The target was a MoaD/ThiS family protein from Neisseria.

Target sequence: MITILYFGVLKQQLNTEREEINWSGGTGSELLALLNSRGGEWAQYLNTQYIFRLVINKKISSWNDIIPDNAEVGFLPPVTGG

Starting nanobody, numbered sequentially along the chain: QVQLQESGGGLVQAGGSLRLSCTTSGLTLPLVAASWFRQAPGEEREFVGAIVVRSGTTDYADSVKGRFTISRDNAKNTFYLQMNSLKTEDTAVYYCAAIARSPEDPGELQKYWGQGTQVTVSS

The predicted pose of the binder on its target:
């Protein structure tokens, strides 16, 4: 199991703050693809790696980093620059 | 271009089982995930479940948990949907979908759809 946290505008866009899913290992890119595969708002808002920061166990991470089992994973949308 | 072909649909009695196949071809990059959707007449297309290609991690809609299983044949580019304990409300056209990284822009996801296969569950 891993825990997924949706930050900022994603929380509202997905109407979801957190969820737990089964996870057999894999990269952040593979998690993004799994979530995108649900369709609907997940496909609409989770369609690219370029906009979001990936956080694994409270550390800013690369999309090619492995997400271990029992991890806490965050998707951080960009901060608005002025 | 990636092409998806579903097969294995048909007529089955309630309580029965059916196995659908989705064969992929025309790959320039490995698929990242595959999924199944279904659509009954007059309804919107509904997510059924998905599998991460490399790890085998699966995720299912609540309506099919415990009855449907997605698997992959590692020797072939084929994904399966095993449907057990079928109910009449499972009657629909079932679609396979696949997620790949764009060959020109790997940070973007690209989705491909099959043509669908009919599953009819009679009481």
């Amino acid at each position: 199991m891993i825990t997924i946290l949706y930050f900022g505008v994603l929380k509202q866009q997905l109407n979801t703050e957190r969820e737990e899913i089964n996870w057999s290992g894999g990269t952040g890119s593979e998690l993004l693809a799994l979530l995108n595969s649900r369709g609907g708002e997940w496909a609409q808002y989770l369609n690219t790696q370029y906009i979001f920061r990936l956080v694994i166990n409270k550390k800013i991470s690369s999309w090619n980093d492995i997400i271990p089992d029992n991890a806490e994973v965050g998707f951080l949308p960009p901060v608005t620059g002025g | 271009q990636v092409q998806l072909q579903e097969s294995g649909g048909g007529l089955v009695q309630a309580g029965g089982s059916l196995r659908l196949s989705c064969t992929t071809s025309g790959l320039t990059l490995p698929l990242v995930a595959a999924s199944w959707f279904r659509q009954a007449p007059g309804e919107e297309r509904e997510f059924v479940g998905a599998i991460v290609v490399r790890s085998g991690t699966t995720d299912y809609a609540d309506s099919v948990k415990g009855r449907f299983t997605i698997s992959r044949d590692n020797a072939k580019n084929t994904f399966y949907l095993q449907m057990n304990s079928l109910k009449t409300e499972d009657t629909a056209v079932y679609y396979c979908a696949a997620i790949a990284r764009s060959p020109e822009d790997p940070g973007e996801l690209q989705k491909y759809w099959g043509q669908g296969t009919q599953v009819t569950v009679s009481s």

All structures and binding outcomes described here were computed predictions, and none was measured in an assay.

The first step, V52L in CDR2, was expected to give a stronger binder and became the working design. Valine had rested against the target's E30 and L34, and leucine kept both while also reaching W23. The longer side chain probably covered this largely nonpolar patch better, although the binder's A33 lost its packing and its T57 lost a hydrogen bond.

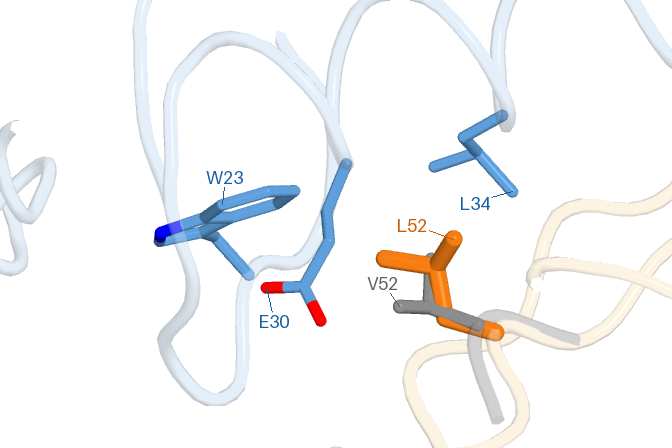
V52L, with the old side chain in gray, the new one in orange, and target residues W23, E30 and L34 in blue. The close-ups each come from a single predicted structure, whose polar contacts are dashed; the text goes by what most predictions agree on, which may be fewer bonds.

With S102D in CDR3, a weaker binder was expected, and the swap was dropped. Neither residue held a steady contact with the target, but the binder's D105 came away from target Y50, and its S55 from target S24. The added negative charge may have shifted an already acidic loop.

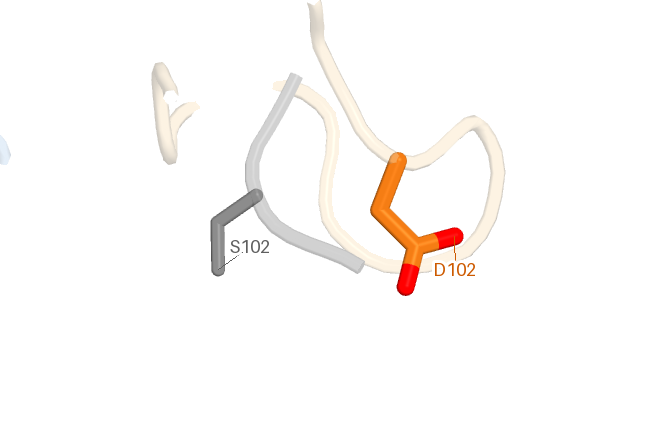
S102D, with the old binder laid onto the new pose and no target residue close enough to draw.

R54N+R101K, in CDR2 and CDR3, left predicted binding about the same, so the working design stood. Asparagine replaced the salt bridge to target E30 with a hydrogen bond, while lysine lost arginine's faint contact with target S29 and Q49. A neutral hydrogen-bonding partner thus appeared adequate for E30.

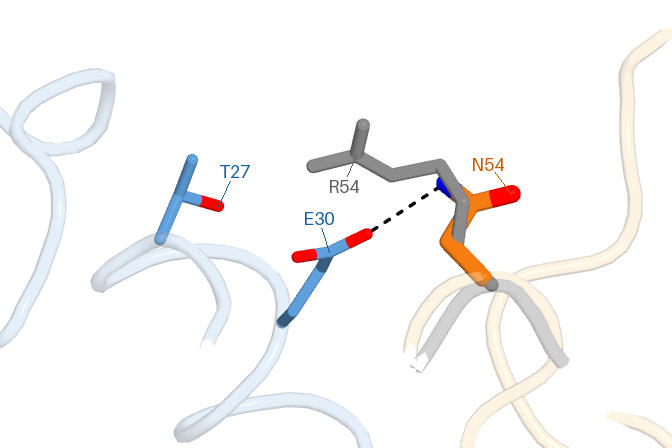
R54N beside target residues T27 and E30.

The CDR3 pair L109R+K111L was expected to make a much weaker binder and was discarded. L109 had lain against the target helix at L32, A33 and N36, with a backbone hydrogen bond to N47, whereas arginine retained only N36. Position 111 lost its light touch on target N36, S37 and G39. Lost nonpolar packing was a plausible cause, though the swaps were not separated.

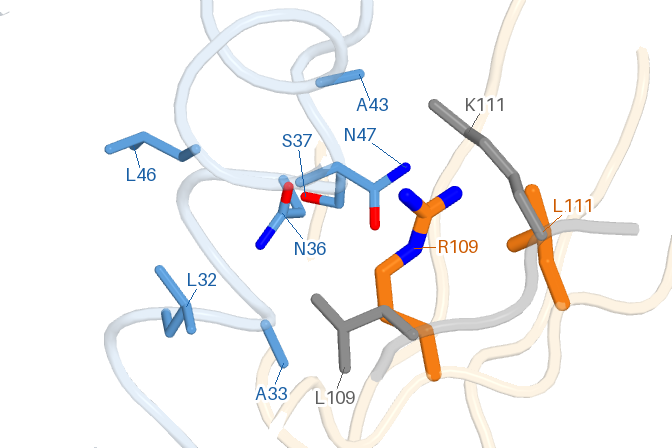
L109R+K111L with target residues including L32, A33, N36 and N47.

A100L+R101M+D105N+G107P, all in CDR3, yielded a stronger predicted binder and was carried forward. M101 settled against target S29, and P107 against S29 and W63, with a backbone hydrogen bond to T48. The binder's I99 also gained packing on target A33. Hydrogen bonds to target Q49 and Y50 disappeared, N105 only grazed the target, and L100 had no steady contact. The new packing, perhaps helped by proline's rigidity, seemed to outweigh the losses, but no single swap could be credited.

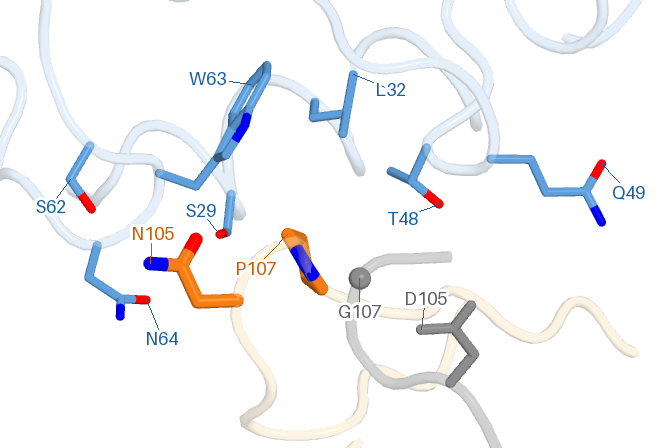
G107P+D105N with target residues including S29, T48, Q49 and W63.

A much weaker binder was expected from R54G+D59S+I99V+N105H, spanning CDR2 and CDR3, and it was set aside. The CDR2 swaps removed salt bridges to target E30 and R38, along with packing on L34. The shorter V99 no longer reached target N36, and H105 remained peripheral. A new hydrogen bond from the binder's S35 to the backbone of target S37 apparently could not compensate.

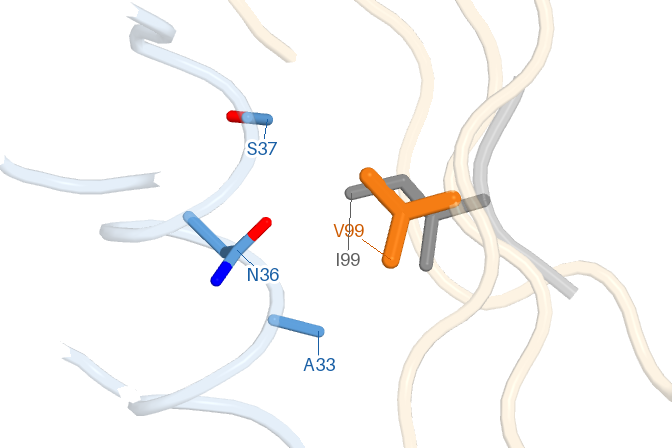
I99V beside target residues A33, N36 and S37.

S35T+L52R+S55G+L109F altered all three CDRs and was rejected as a far weaker predicted binder. T35 gained hydrogen bonds to target S37, and R52 formed a salt bridge with target E30 but left L34. G55 lost serine's hold on target S24 and G25, F109 lost target T48, and the binder's I99 withdrew from target A33 and N36. Polar groups must shed water to pair, which may have made the new bonds a poor exchange for packing.

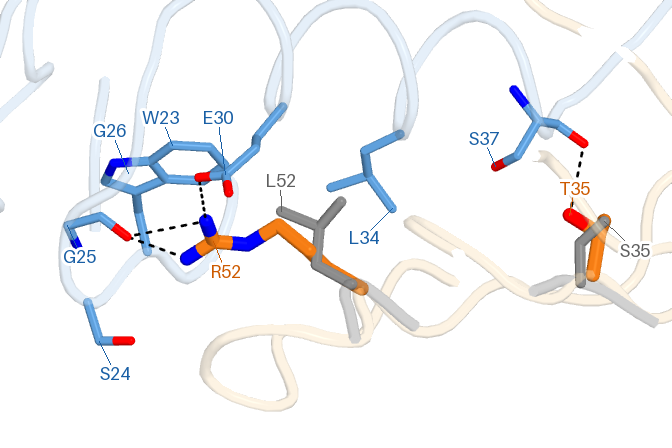
L52R+S35T with target residues including W23, E30, L34 and S37.

Next came A34G+Q110F, in CDR1 and CDR3, which was expected to be a stronger binder and became the working design. Neither position touched the target steadily before or after, so the contacts did not explain the gain.

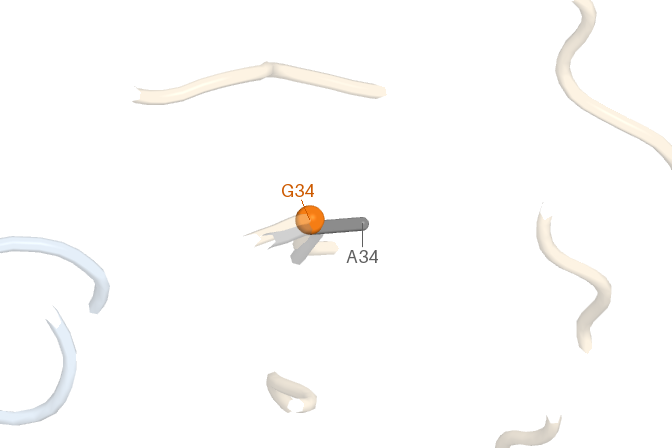
A34G, with no target residue close enough to draw.

Predicted binding was essentially unchanged by E104D in CDR3, which was not retained. The swap shortened the side chain but preserved its charge, and neither version engaged the target steadily.

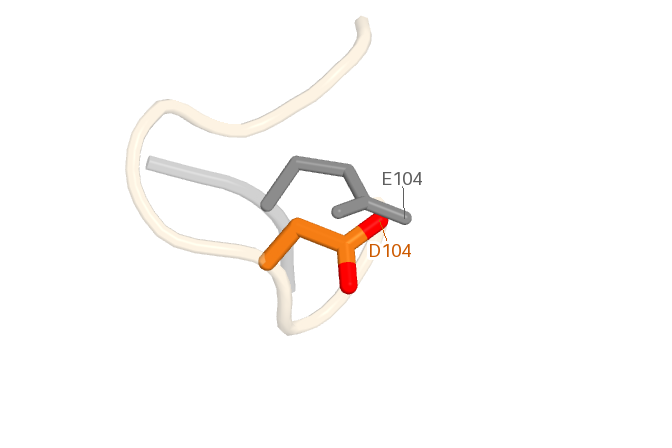
E104D, with no target residue near enough to be shown.

T57W+K111L, in CDR2 and CDR3, was expected to produce a far weaker binder and was dropped. Threonine had packed against target W23 and hydrogen-bonded to the backbone of S24, while tryptophan instead lay across N22, S24 and L34. Its bulk may have displaced CDR2, since the salt bridge between binder D59 and target R38 also broke. However, L111, which only brushed target A43, could have shared the blame.

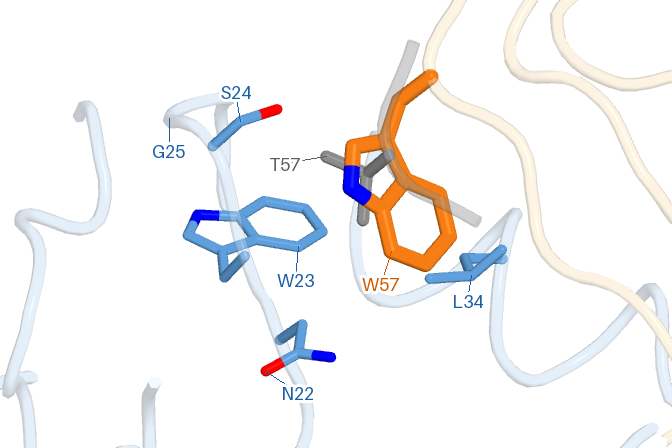
T57W with target residues including N22, W23, S24 and L34.

For D59W+I99Q+M101T+P107S, again in CDR2 and CDR3, the expectation was a much weaker binder, and the working design stood. W59 lay against target L34 and R38 but could form no salt bridge. Q99 exchanged its packing for a hydrogen bond to the backbone of target A33, T101 scarcely reached target S29, and S107 kept only target W63. Losing a charge pair along with so much CDR3 packing probably accounted for the decline.

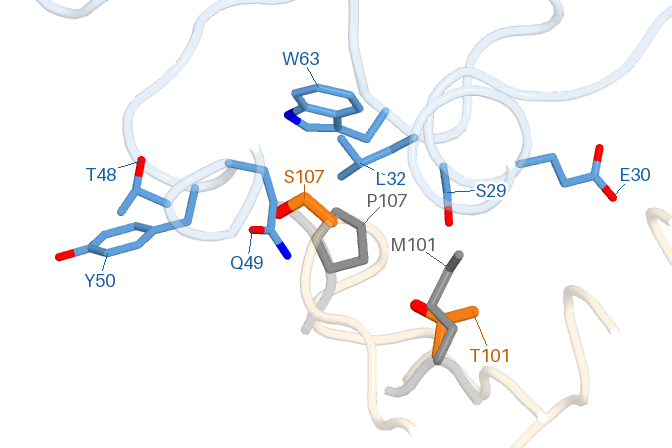
P107S+M101T with target residues including S29, L32 and W63.

V32A+L52M+R54Q+S55Y, in CDR1 and CDR2, gave a weaker predicted binder and was not kept. A32 lost most of valine's contact with target E30 and A33, M52 lost target L34, and Q54 gave up the salt bridge to target E30. Y55 spread over target G25, G26 and E30, but this seemingly did not offset the looser hold on the helix.

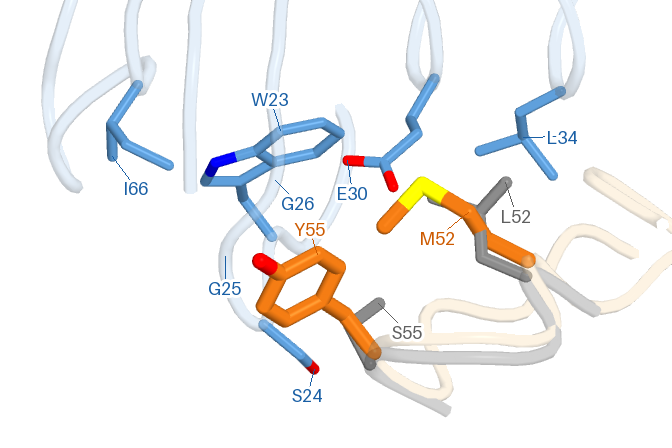
L52M+S55Y with target residues including W23, G25, E30 and L34.

A weaker binder was also expected from A50V+T57I+I99R+L109V, in CDR2 and CDR3, which was discarded. V50 gained packing on target L34 and S37, and R99 traded some packing for hydrogen bonds to target N36. Meanwhile I57, lacking a hydroxyl, lost the bond to the backbone of target S24, and the shorter V109 only skimmed target L32 and N36. These losses may have dominated.

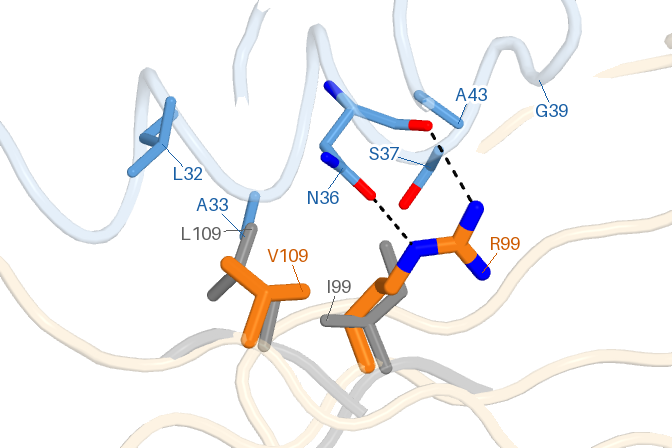
I99R+L109V with target residues including L32, A33, N36 and S37.

V53M+E108K, in CDR2 and CDR3, was expected to be a stronger binder and was adopted. Position 53 had no lasting contact in either form, and position 108 merely grazed target T48 in both. Easing repulsion within the acidic CDR3 was conceivable, but the contacts offered no explanation.

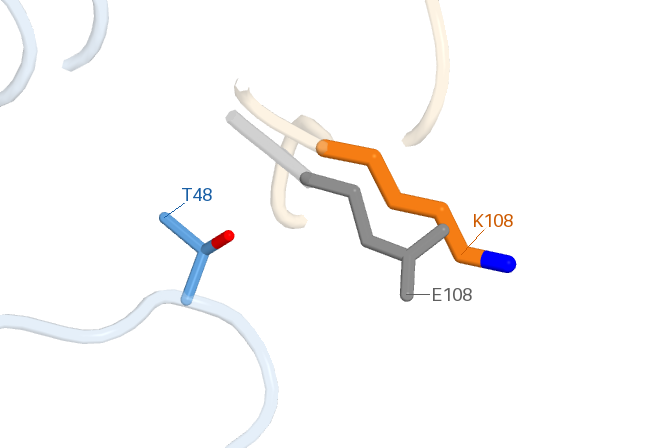
E108K beside target residue T48.

I99Q alone, in CDR3, was expected to bind about as well as the working design and was not taken up. Isoleucine had packed along target A33, N36 and S37, whereas glutamine stayed against S37 and hydrogen-bonded to both N36 and S37. This polar end of the helix seemed to accept either chemistry, suggesting that I99Q was not the main fault in the earlier step that included it.

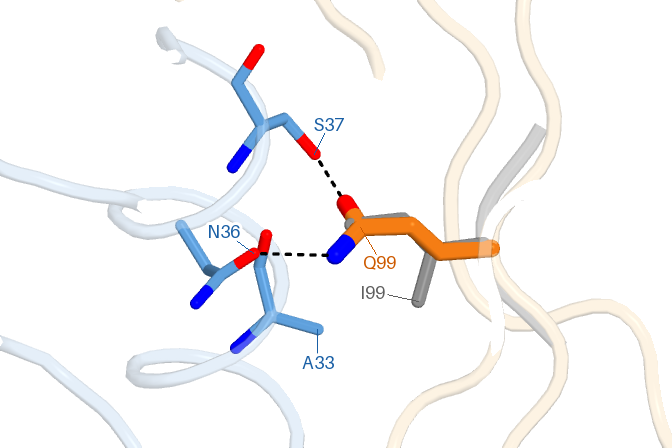
I99Q beside target residues A33, N36 and S37.

With A33H+K111H, in CDR1 and CDR3, a much weaker binder was expected, and the pair was rejected. H33 added contact with target L34 and a hydrogen bond to S37, but binder I99 lost target N36 and S37, and framework F37 lost target R38. The larger ring at position 33 may have crowded its neighbours, though an effect of the lightly touching H111 could not be excluded.

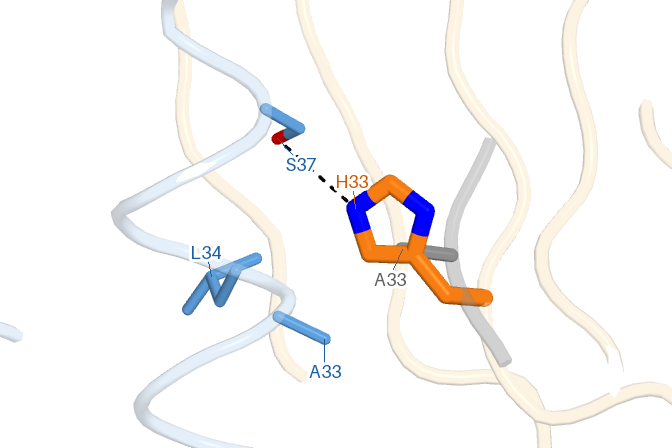
A33H in the binder beside target residues A33, L34 and S37.

The best design overall carried A34G+V52L+V53M+A100L+R101M+D105N+G107P+E108K+Q110F and was expected to be a far stronger binder than the starting nanobody, with a confidently modelled interface.

Final sequence: QVQLQESGGGLVQAGGSLRLSCTTSGLTLPLVAGSWFRQAPGEEREFVGAILMRSGTTDYADSVKGRFTISRDNAKNTFYLQMNSLKTEDTAVYYCAAILMSPENPPKLFKYWGQGTQVTVSS

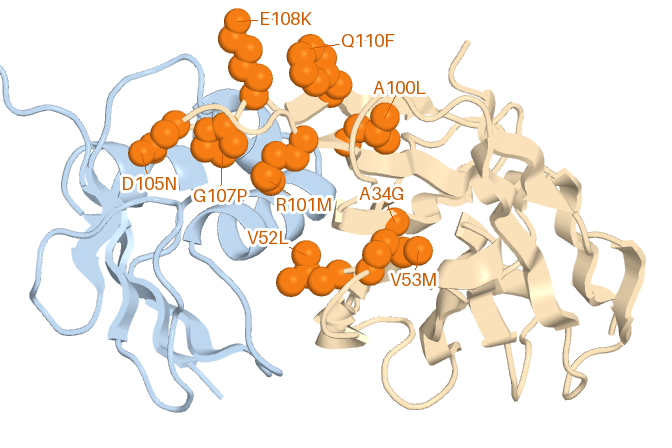
The final complex, with the target in pale blue, the binder in pale orange, and side chains that differ from the start as orange spheres.

Taken together, the predictions favored nonpolar packing along the target helix from S29 to R38 and its flanking loops. The binder supplied this through leucine at 52 against target W23, E30 and L34, leucine at 109 against target L32 and N36, methionine at 101 against target S29, and proline at 107 against target S29 and W63. Binder V32, A33, F37 and F47 completed the cover of the helix. The favored polar partners were aspartate at 59 for target R38, threonine at 57 for the backbone of target S24, and arginine, or apparently asparagine, at 54 for target E30. Position 99 accepted isoleucine or glutamine.

The predictions disfavored aspartate at binder position 102. They also went against designs that put large rings at 33 or 57, removed the acid at 59, or replaced L52, L109 or K111, although those swaps were seen only in combinations. New contacts often failed to raise predicted binding when they came at the cost of established ones.